# Editing a minibinder against a Nonlabens ABC transporter ATPase

The target is the ATPase subunit of an ABC-type multidrug transport system from Nonlabens, or possibly one domain of it. Its site combines helices, strands and loops, with aromatic and aliphatic side chains set among charged ones.

Target sequence: MSRLHIHIDRYKVGRFKKMTLINNLDLTLEKGKITGLLGRNGCGKSSLMNVIFGKSKADTVAHFDGKPIQLRDHLKHQLVAYLPQDPFMIGARTVVDAVQMWYPDPKDQDKILYEPLIHKVHHVKVKALSIGERRFLEFLLVINSERPIILLDEPFSMLAPLQIERVKEIIKTVKPRRGILMSDHYYDNVLEMSDSCYVFKESTLVAVENEEDLKNNLYI

Starting binder, 65 residues: MISEEELEEKLEEIVEILLEDNDEESTAAANDKFISLVGEVPPDLKDEIFDRLYKKYKKKLRERR

The predicted pose of the binder on its target:
């Protein structure tokens, strides 16, 4: 049942004096579920996603469908797709060029290129897109992955209202086949869409169900 | 901080993966490495990293024909 279980014993950051950013954290991501991740800026949400994606090294134990995996062994497991907070698709190539390089199969390309909000900009250079258009393109590049686990770091950021609604629709469409971890500063969207929601607080996760729980945990 | 030499080495690694089979598994692996790489570069280089990868890929693709 496409289930990723992760235990992070400890993750430290810093050059000279290391600080524990994540301590004794458990998380399960599974097919058909959206897990929401909230927290103040700079609390460690992107660092958690970097650990899960395997970009950042941490003391972890991870299992996929009960089998042990090494999060940093991307080529072996190919389980996790990641939309980072930082832009990654900037340049002088056209939207069509970028999509064709990212997805060699025309069927996969068509899922992106025929998206109504992308169709208008096929021949536009990616660097000439608005910030919202580029973010939406980056989202499409990641969400159309066939990987069972998808990490979305602020997928609604910089988007216009029409783009936000389209992102929500696409997430709902892929949800039955994917385990999704989603973070955003628009906490209403995260609460609305998530089956389970957590606040990143004091180096670990605290479960929350509603706006009142957010207030009680000093998030809002 | 990534050096220019390290950056070129990592771009070359990504291109070699893309050239092996150009299938979904190889392309997905290359995309993962690219996302990780962009996070390591200084902000002023992030605007050009995709273009550098694209040019290097197209150049090597032509050389293999």
């Amino acid at each position: 049942m496409s289930r990723l279980h992760i235990h992070i014993d400890r993750y430290k950051v810093g050059r000279f004096k290391k600080m524990t950013l994540i301590n004794n954290l458990d998380l399960t991501l599974e097919k058909g579920k959206i897990t929401g991740l909230l927290g103040r800026n700079g609390c460690g949400k992107s660092s958690l996603m970097n650990v899960i994606f395997g970009k950042s090294k941490a003391d972890t134990v991870a299992h996929f469908d009960g089998k042990p995996i090494q999060l940093r062994d991307h080529l072996k497991h190919q389980l996790v797709a990641y939309l980072p907070q930082d832009p990654f698709m900037i340049g002088a190539r056209t939207v069509v060029d970028a999509v064709q390089m990212w997805y060699p199969d025309p069927k996969d390309q068509d899922k992106i290129l025929y998206e109504p909000l992308i169709h208008k900009v096929h021949h536009v250079k990616v660097k000439a897109l608005s910030i919202g258009e580029r973010r939406f393109l980056e989202f499409l590049l990641v969400i159309n992955s066939e990987r069972p686990i998808i990490l979305l770091d602020e997928p609604f950021s910089m988007l216009a209202p029409l783009q936000i609604e389209r992102v929500k629709e696409i997430i709902k469409t892929v949800k039955p086949r994917r385990g999704i971890l989603m973070s955003d500063h628009y906490y209403d969207n995260v609460l609305e869409m998530s089956d389970s929601c957590y606040v990143f607080k004091e180096s670990t996760l605290v479960a929350v169900e509603n706006e009142e729980d957010l207030k009680n945990n000093l998030y809002i | 901080m990534i050096s220019e030499e390290e950056l070129e080495e990592k771009l070359e690694e990504i291109v070699e993966i893309l050239l092996e089979d150009n299938d979904e598994e190889s392309t997905a692996a290359a995309n993962d490495k690219f996302i990780s790489l962009v996070g390591e570069v200084p902000p002023d280089l992030k605007d050009e990293i995709f273009d550098r990868l694209y040019k290097k890929y197209k150049k090597k693709l032509r050389e293999r024909r």

None of these binders has been made or assayed, and all structures and binding effects are predictions. Each variant is built on the reference, the best design so far, and compared with it. Edits always refer to the binder.

## Asn22Gln

What happens when loop residue Asn22 lengthens to glutamine?

Predicted binding is stronger, and this variant becomes the reference. Asn22 only grazes the target's Pro104, and Gln22 has no lasting contact with the target, so the contacts do not explain the gain.

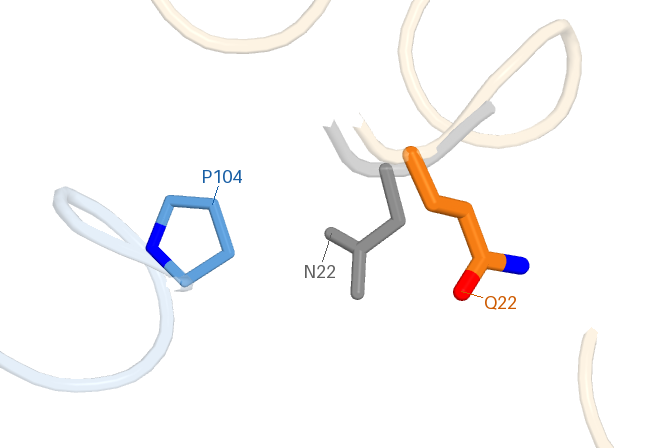
Asn22Gln near target Pro104, with the old side chain in gray, the new one in orange and the target in blue. In every panel, a dashed line is a polar contact in that particular model; only those that persist from model to model count as bonds in the text.

## Phe50Tyr

What does adding a hydroxyl to Phe50, in helix 3, do?

The variant is far less likely to bind, by the model. Phe50 nestles against target Met89, Arg93, Ala98 and Met101, whereas the tyrosine version cannot be placed reliably. These largely nonpolar surroundings may have no room or partner for a hydroxyl.

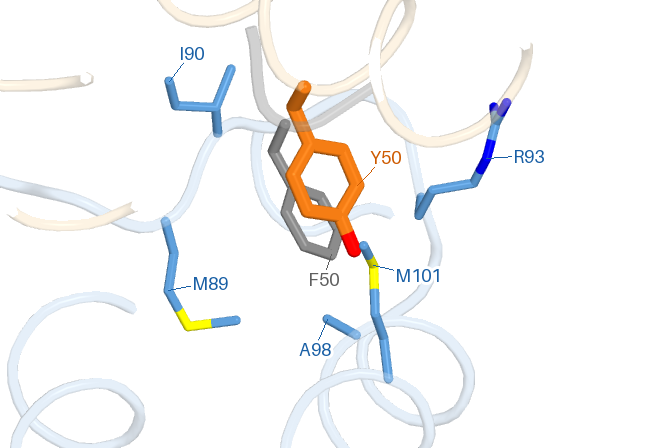
Phe50Tyr with target Met89, Ile90, Arg93, Ala98 and Met101.

## Asp51Leu

How does leucine fare in place of Asp51, in helix 3?

Predicted binding is much weaker. Asp51 lies against target Gly91 and Ala92, hydrogen-bonds to the Ala92 backbone and forms a salt bridge with Arg93. Leucine can make neither polar interaction, which probably explains why no dependable complex emerges.

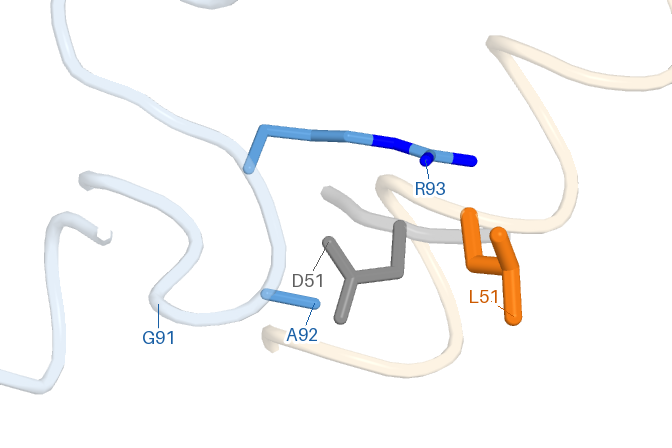
Asp51Leu beside target Gly91, Ala92 and Arg93.

## Asn31Asp

What if Asn31, in helix 2, becomes aspartate?

By the model, binding is far less likely, and the binder's position is uncertain. Asn31 rests on target Trp102 and hydrogen-bonds to its backbone. Aspartate keeps the shape but trades a hydrogen-bond donor for a negative charge, suggesting that the amide matters.

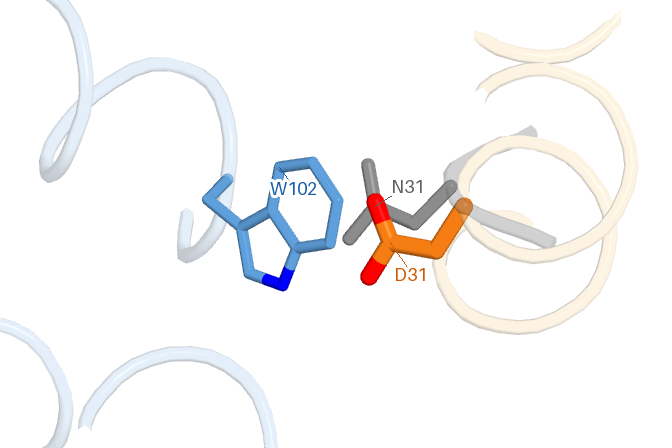
Asn31Asp, laid onto the reference pose, with target Trp102.

## Glu24Tyr and Asp32Tyr

What comes of replacing two helix 2 acids with tyrosines?

The pair makes predicted binding much weaker, with no trustworthy bound arrangement. In the reference, Glu24 sits near the like charges of target Asp105 and Asp108, while Asp32 touches target Phe53 and forms a salt bridge with Arg147. Losing that bridge may outweigh any relief from repulsion, but this variant cannot separate the edits.

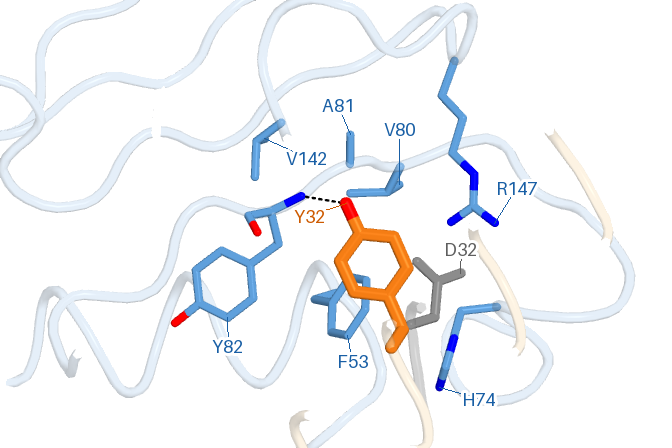
Asp32Tyr among target residues including Phe53, His74, Tyr82 and Arg147.

## Lys46Glu

How does reversing the charge at Lys46, in helix 3, play out?

The model rates binding as much less likely and finds no convincing placement. Lys46 forms a salt bridge with target Asp86, so glutamate would plausibly turn attraction into repulsion.

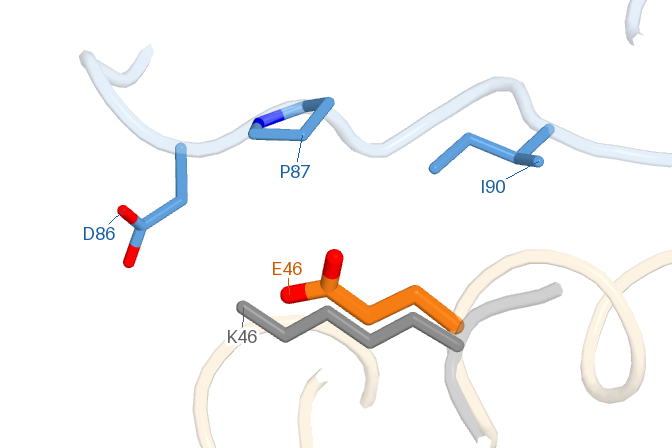
Lys46Glu, overlaid on the reference pose, near target Asp86, Pro87 and Ile90.

## Phe50Arg and Asp51Phe

What if these helix 3 neighbors become arginine and phenylalanine?

Predicted binding is far weaker, and the complex is poorly defined. Arginine brings charge where Phe50 meets target Met89, Ala98 and Met101, while phenylalanine removes the acid that binds target Ala92 and Arg93. Either edit could be responsible.

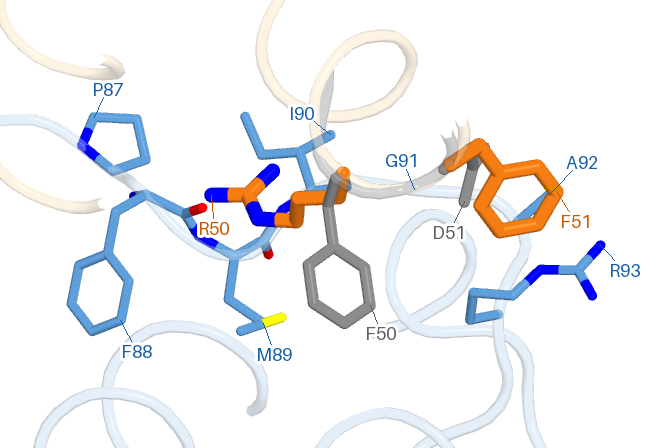
Phe50Arg and Asp51Phe, laid onto the reference pose, along target Pro87 through Arg93.

## Ile35Leu

Does it matter if Ile35, in helix 2, becomes its isomer leucine?

Yes, the variant is far less likely to bind, by the model. Ile35 fits against target Pro84, Phe88 and Trp102. Leucine is similarly hydrophobic but branches farther from the backbone, so shape seems important, though there is no reliable complex to inspect.

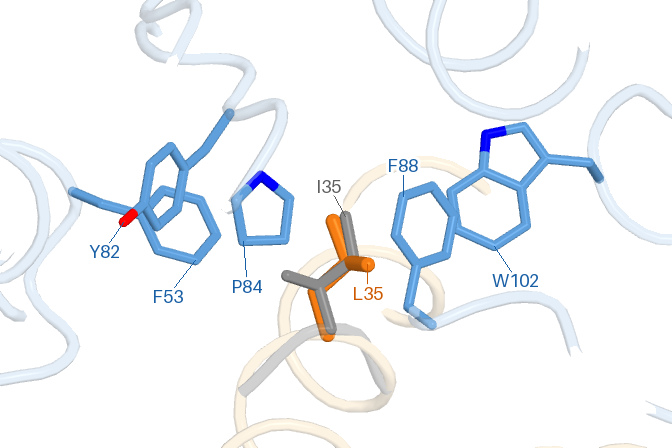
Ile35Leu, overlaid on the reference pose, with target Phe53, Tyr82, Pro84, Phe88 and Trp102.

## Ala29Ile

What does the bulkier isoleucine do at Ala29, in helix 2?

Predicted binding is about the same, so the reference still carries only Asn22Gln. Ile29 keeps alanine's contact with target Leu75 and also reaches Gln78, to which binder Glu25 gains a hydrogen bond. These extra contacts bring no evident benefit.

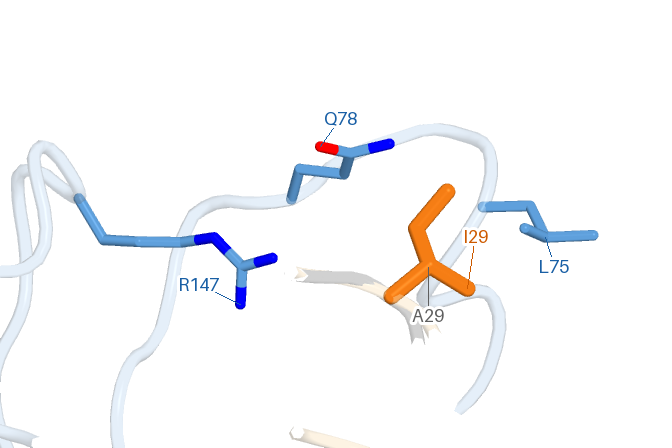
Ala29Ile with target Leu75, Gln78 and Arg147.

## Ala28Asn and Tyr54Asp

How does an amide at Ala28, in helix 2, combine with an acid at Tyr54, in helix 3?

Together they give weaker predicted binding. Asn28 hydrogen-bonds to target Gln78 and Arg147, which alanine only skims. Asp54 touches target Ile90 and forms a salt bridge with Arg93, but gives up tyrosine's contacts with Asp97 and Met101. Other contacts shift too, including the loss of binder Ala29's contact with target Leu75. The new polar bonds may not repay the lost packing, although neither edit is isolated.

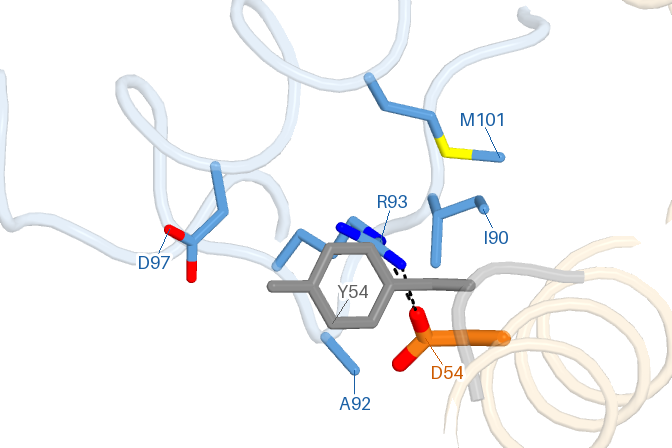
Tyr54Asp with target Ile90, Ala92, Arg93, Asp97 and Met101.

## Glu25Thr and Asp51Glu

What follows from threonine at Glu25, in helix 2, plus a longer acid at Asp51?

Binding becomes much less likely, by the model, with no settled pose. Glu25 touches target Gln78 and makes a backbone hydrogen bond to it. Glu51 keeps aspartate's charge but may overshoot target Ala92 and Arg93, and threonine is less suited to helices. The cause remains open.

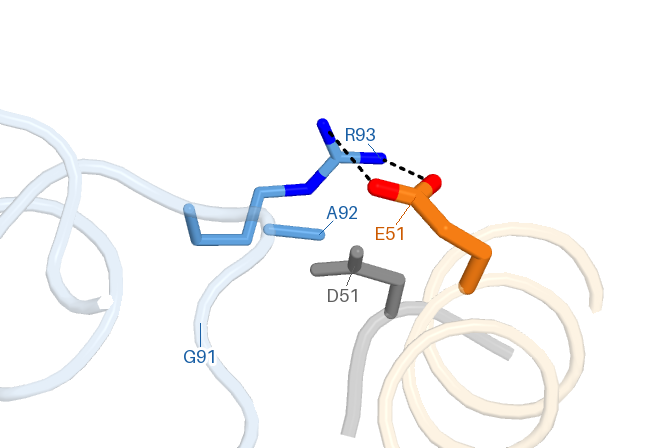
Asp51Glu beside target Gly91, Ala92 and Arg93.

## Asp32Tyr

What does Asp32Tyr do when Glu24 is left alone?

Predicted binding is far weaker, and the binder again lacks a reliable placement. This edit alone is therefore enough for a large drop, plausibly because it removes the salt bridge to target Arg147 and adds bulk beside Phe53.

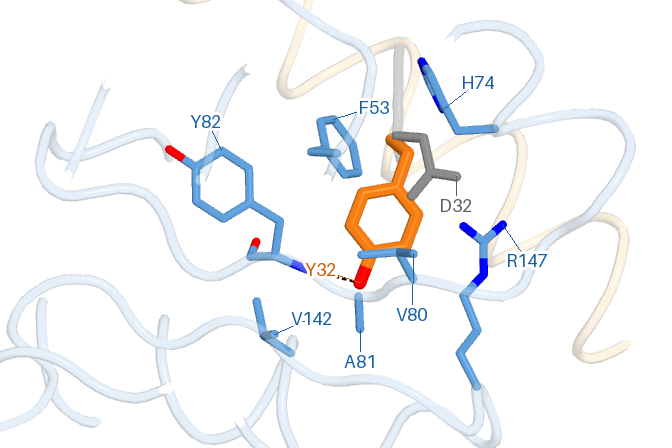
Asp32Tyr with target residues including Phe53, His74, Val80 and Arg147.

## Glu25Lys and Phe34Tyr

What if helix 2 takes a lysine at Glu25 and a tyrosine at Phe34?

This variant is more likely to bind, by the model, and both edits join the reference. Tyr34 keeps the ring's contact with target Trp102, leans on Phe88 and hydrogen-bonds to the Phe88 backbone. Lys25 still touches target Gln78, though without the backbone hydrogen bond here, and binder Ala28 gains a backbone hydrogen bond to target Arg147. The hydroxyl is an appealing explanation, but the gain belongs to the pair.

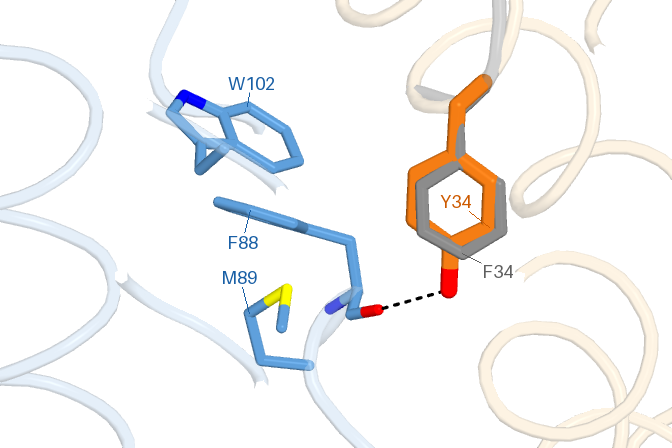
Phe34Tyr with target Phe88, Met89 and Trp102.

## Phe50Leu

How does the smaller leucine compare with Phe50?

It leaves predicted binding much weaker and the pose uncertain. Since tyrosine also fares poorly, as does arginine in a pair, the patch formed by target Met89, Arg93, Ala98 and Met101 appears to favor a plain aromatic ring.

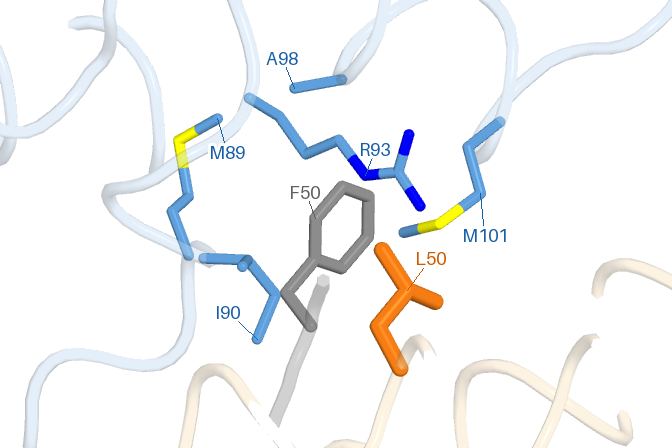
Phe50Leu with target Met89, Ile90, Arg93, Ala98 and Met101.

## Asp32Tyr alongside Lys25 and Tyr34

How does Asp32Tyr behave in the updated reference?

The model again makes binding far less likely. This time there is a pose to read: Tyr32 touches target Phe53 and His74 and hydrogen-bonds to the Gly54 backbone. Target Arg147, however, loses both its salt bridge and its hydrogen bond with binder Ala28. The new contacts seem a poor substitute for the acid.

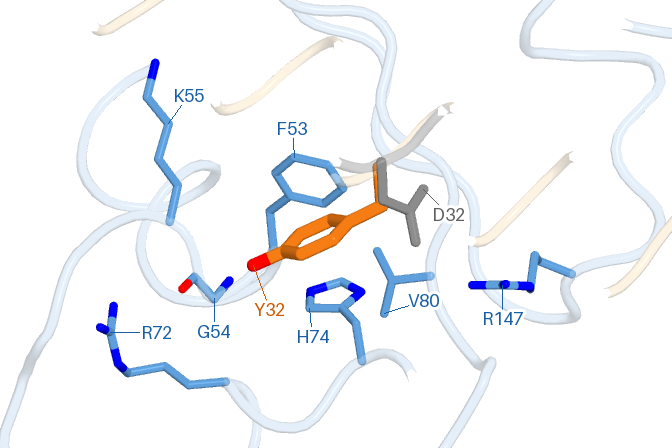
Asp32Tyr with target residues including Phe53, Gly54, His74 and Arg147.

## Ser36Ile

What happens when Ser36, in helix 2, becomes isoleucine?

Predicted binding is stronger, and the edit is carried forward. Serine touches only target Lys55, while isoleucine also reaches Phe53 and His74. The larger nonpolar side chain probably covers ring surfaces that serine leaves open.

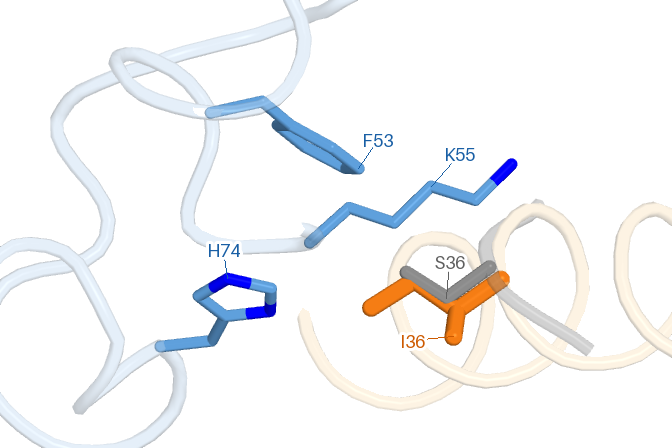
Ser36Ile with target Phe53, Lys55 and His74.

## Lys25Glu and Ala29Glu

What do glutamates at both Lys25 and Ala29 do?

They make predicted binding far weaker. Position 25 loses the backbone hydrogen bond to target Gln78 seen in the current reference and now only brushes that residue. Glu29 still meets target Leu75, but binder Ile36 loses target His74. A charge beside leucine may be costly, as may two acids a helical turn apart, though neither edit is isolated.

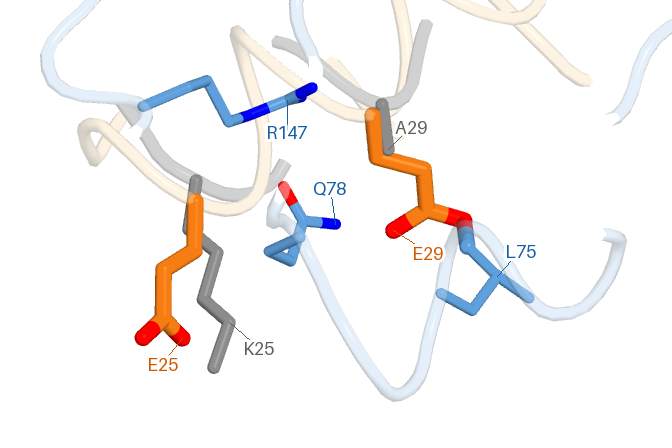
Lys25Glu and Ala29Glu with target Leu75, Gln78 and Arg147.

## Leu7Ala and Asp44Glu

What about trimming Leu7 to alanine in helix 1 and extending Asp44 to glutamate in helix 3?

By the model, the variant is more likely to bind, and it becomes the reference. Neither position holds a consistent target contact before or after, so the contacts leave this gain unexplained.

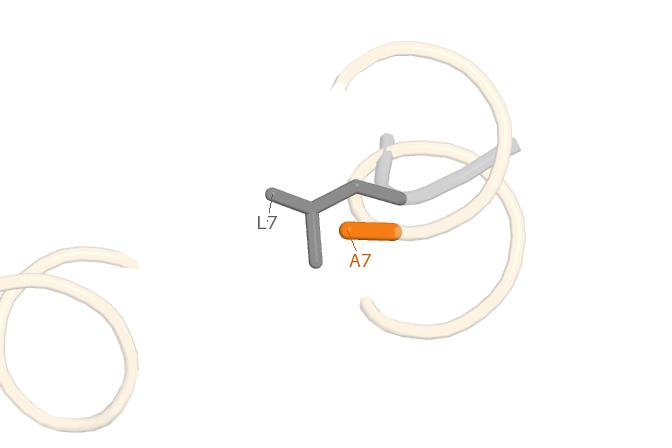
Leu7Ala, with no target residue close enough to be drawn.

## What does this target want from a binder?

The best design carries Leu7Ala, Asn22Gln, Glu25Lys, Phe34Tyr, Ser36Ile and Asp44Glu. Its predicted binding is far stronger than the starting binder's, and its interface is modelled with confidence.

Final sequence: MISEEEAEEKLEEIVEILLEDQDEKSTAAANDKYIILVGEVPPELKDEIFDRLYKKYKKKLRERR

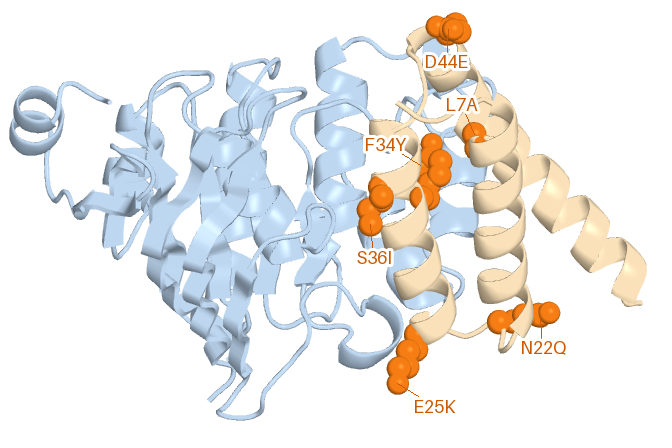
The whole final complex, with the target in pale blue, the binder in pale orange and side chains that differ from the start as orange spheres.

The predictions favor an interface carried by binder helices 2 and 3, with closely fitted nonpolar side chains. Phenylalanine suits position 50, against target Met89, Ala98 and Met101. Isoleucine suits position 35, against target Pro84, Phe88 and Trp102, and position 36, against target Phe53 and His74. Tyrosines at binder positions 34 and 54 and lysine at 25 also appear favorable, though that evidence comes from paired edits.

Around this packing, the predictions favor short polar side chains: binder Asn31 for the backbone of target Trp102, binder Asp32 for target Arg147, and binder Asp51 for target Ala92 and Arg93.

They argue against replacing those acids with bulky uncharged residues, reshaping positions 35 or 50 even modestly, and putting an acid at 31 or 46, or at 25 and 29 together. Added contacts alone do not ensure stronger predicted binding, especially when they displace existing ones.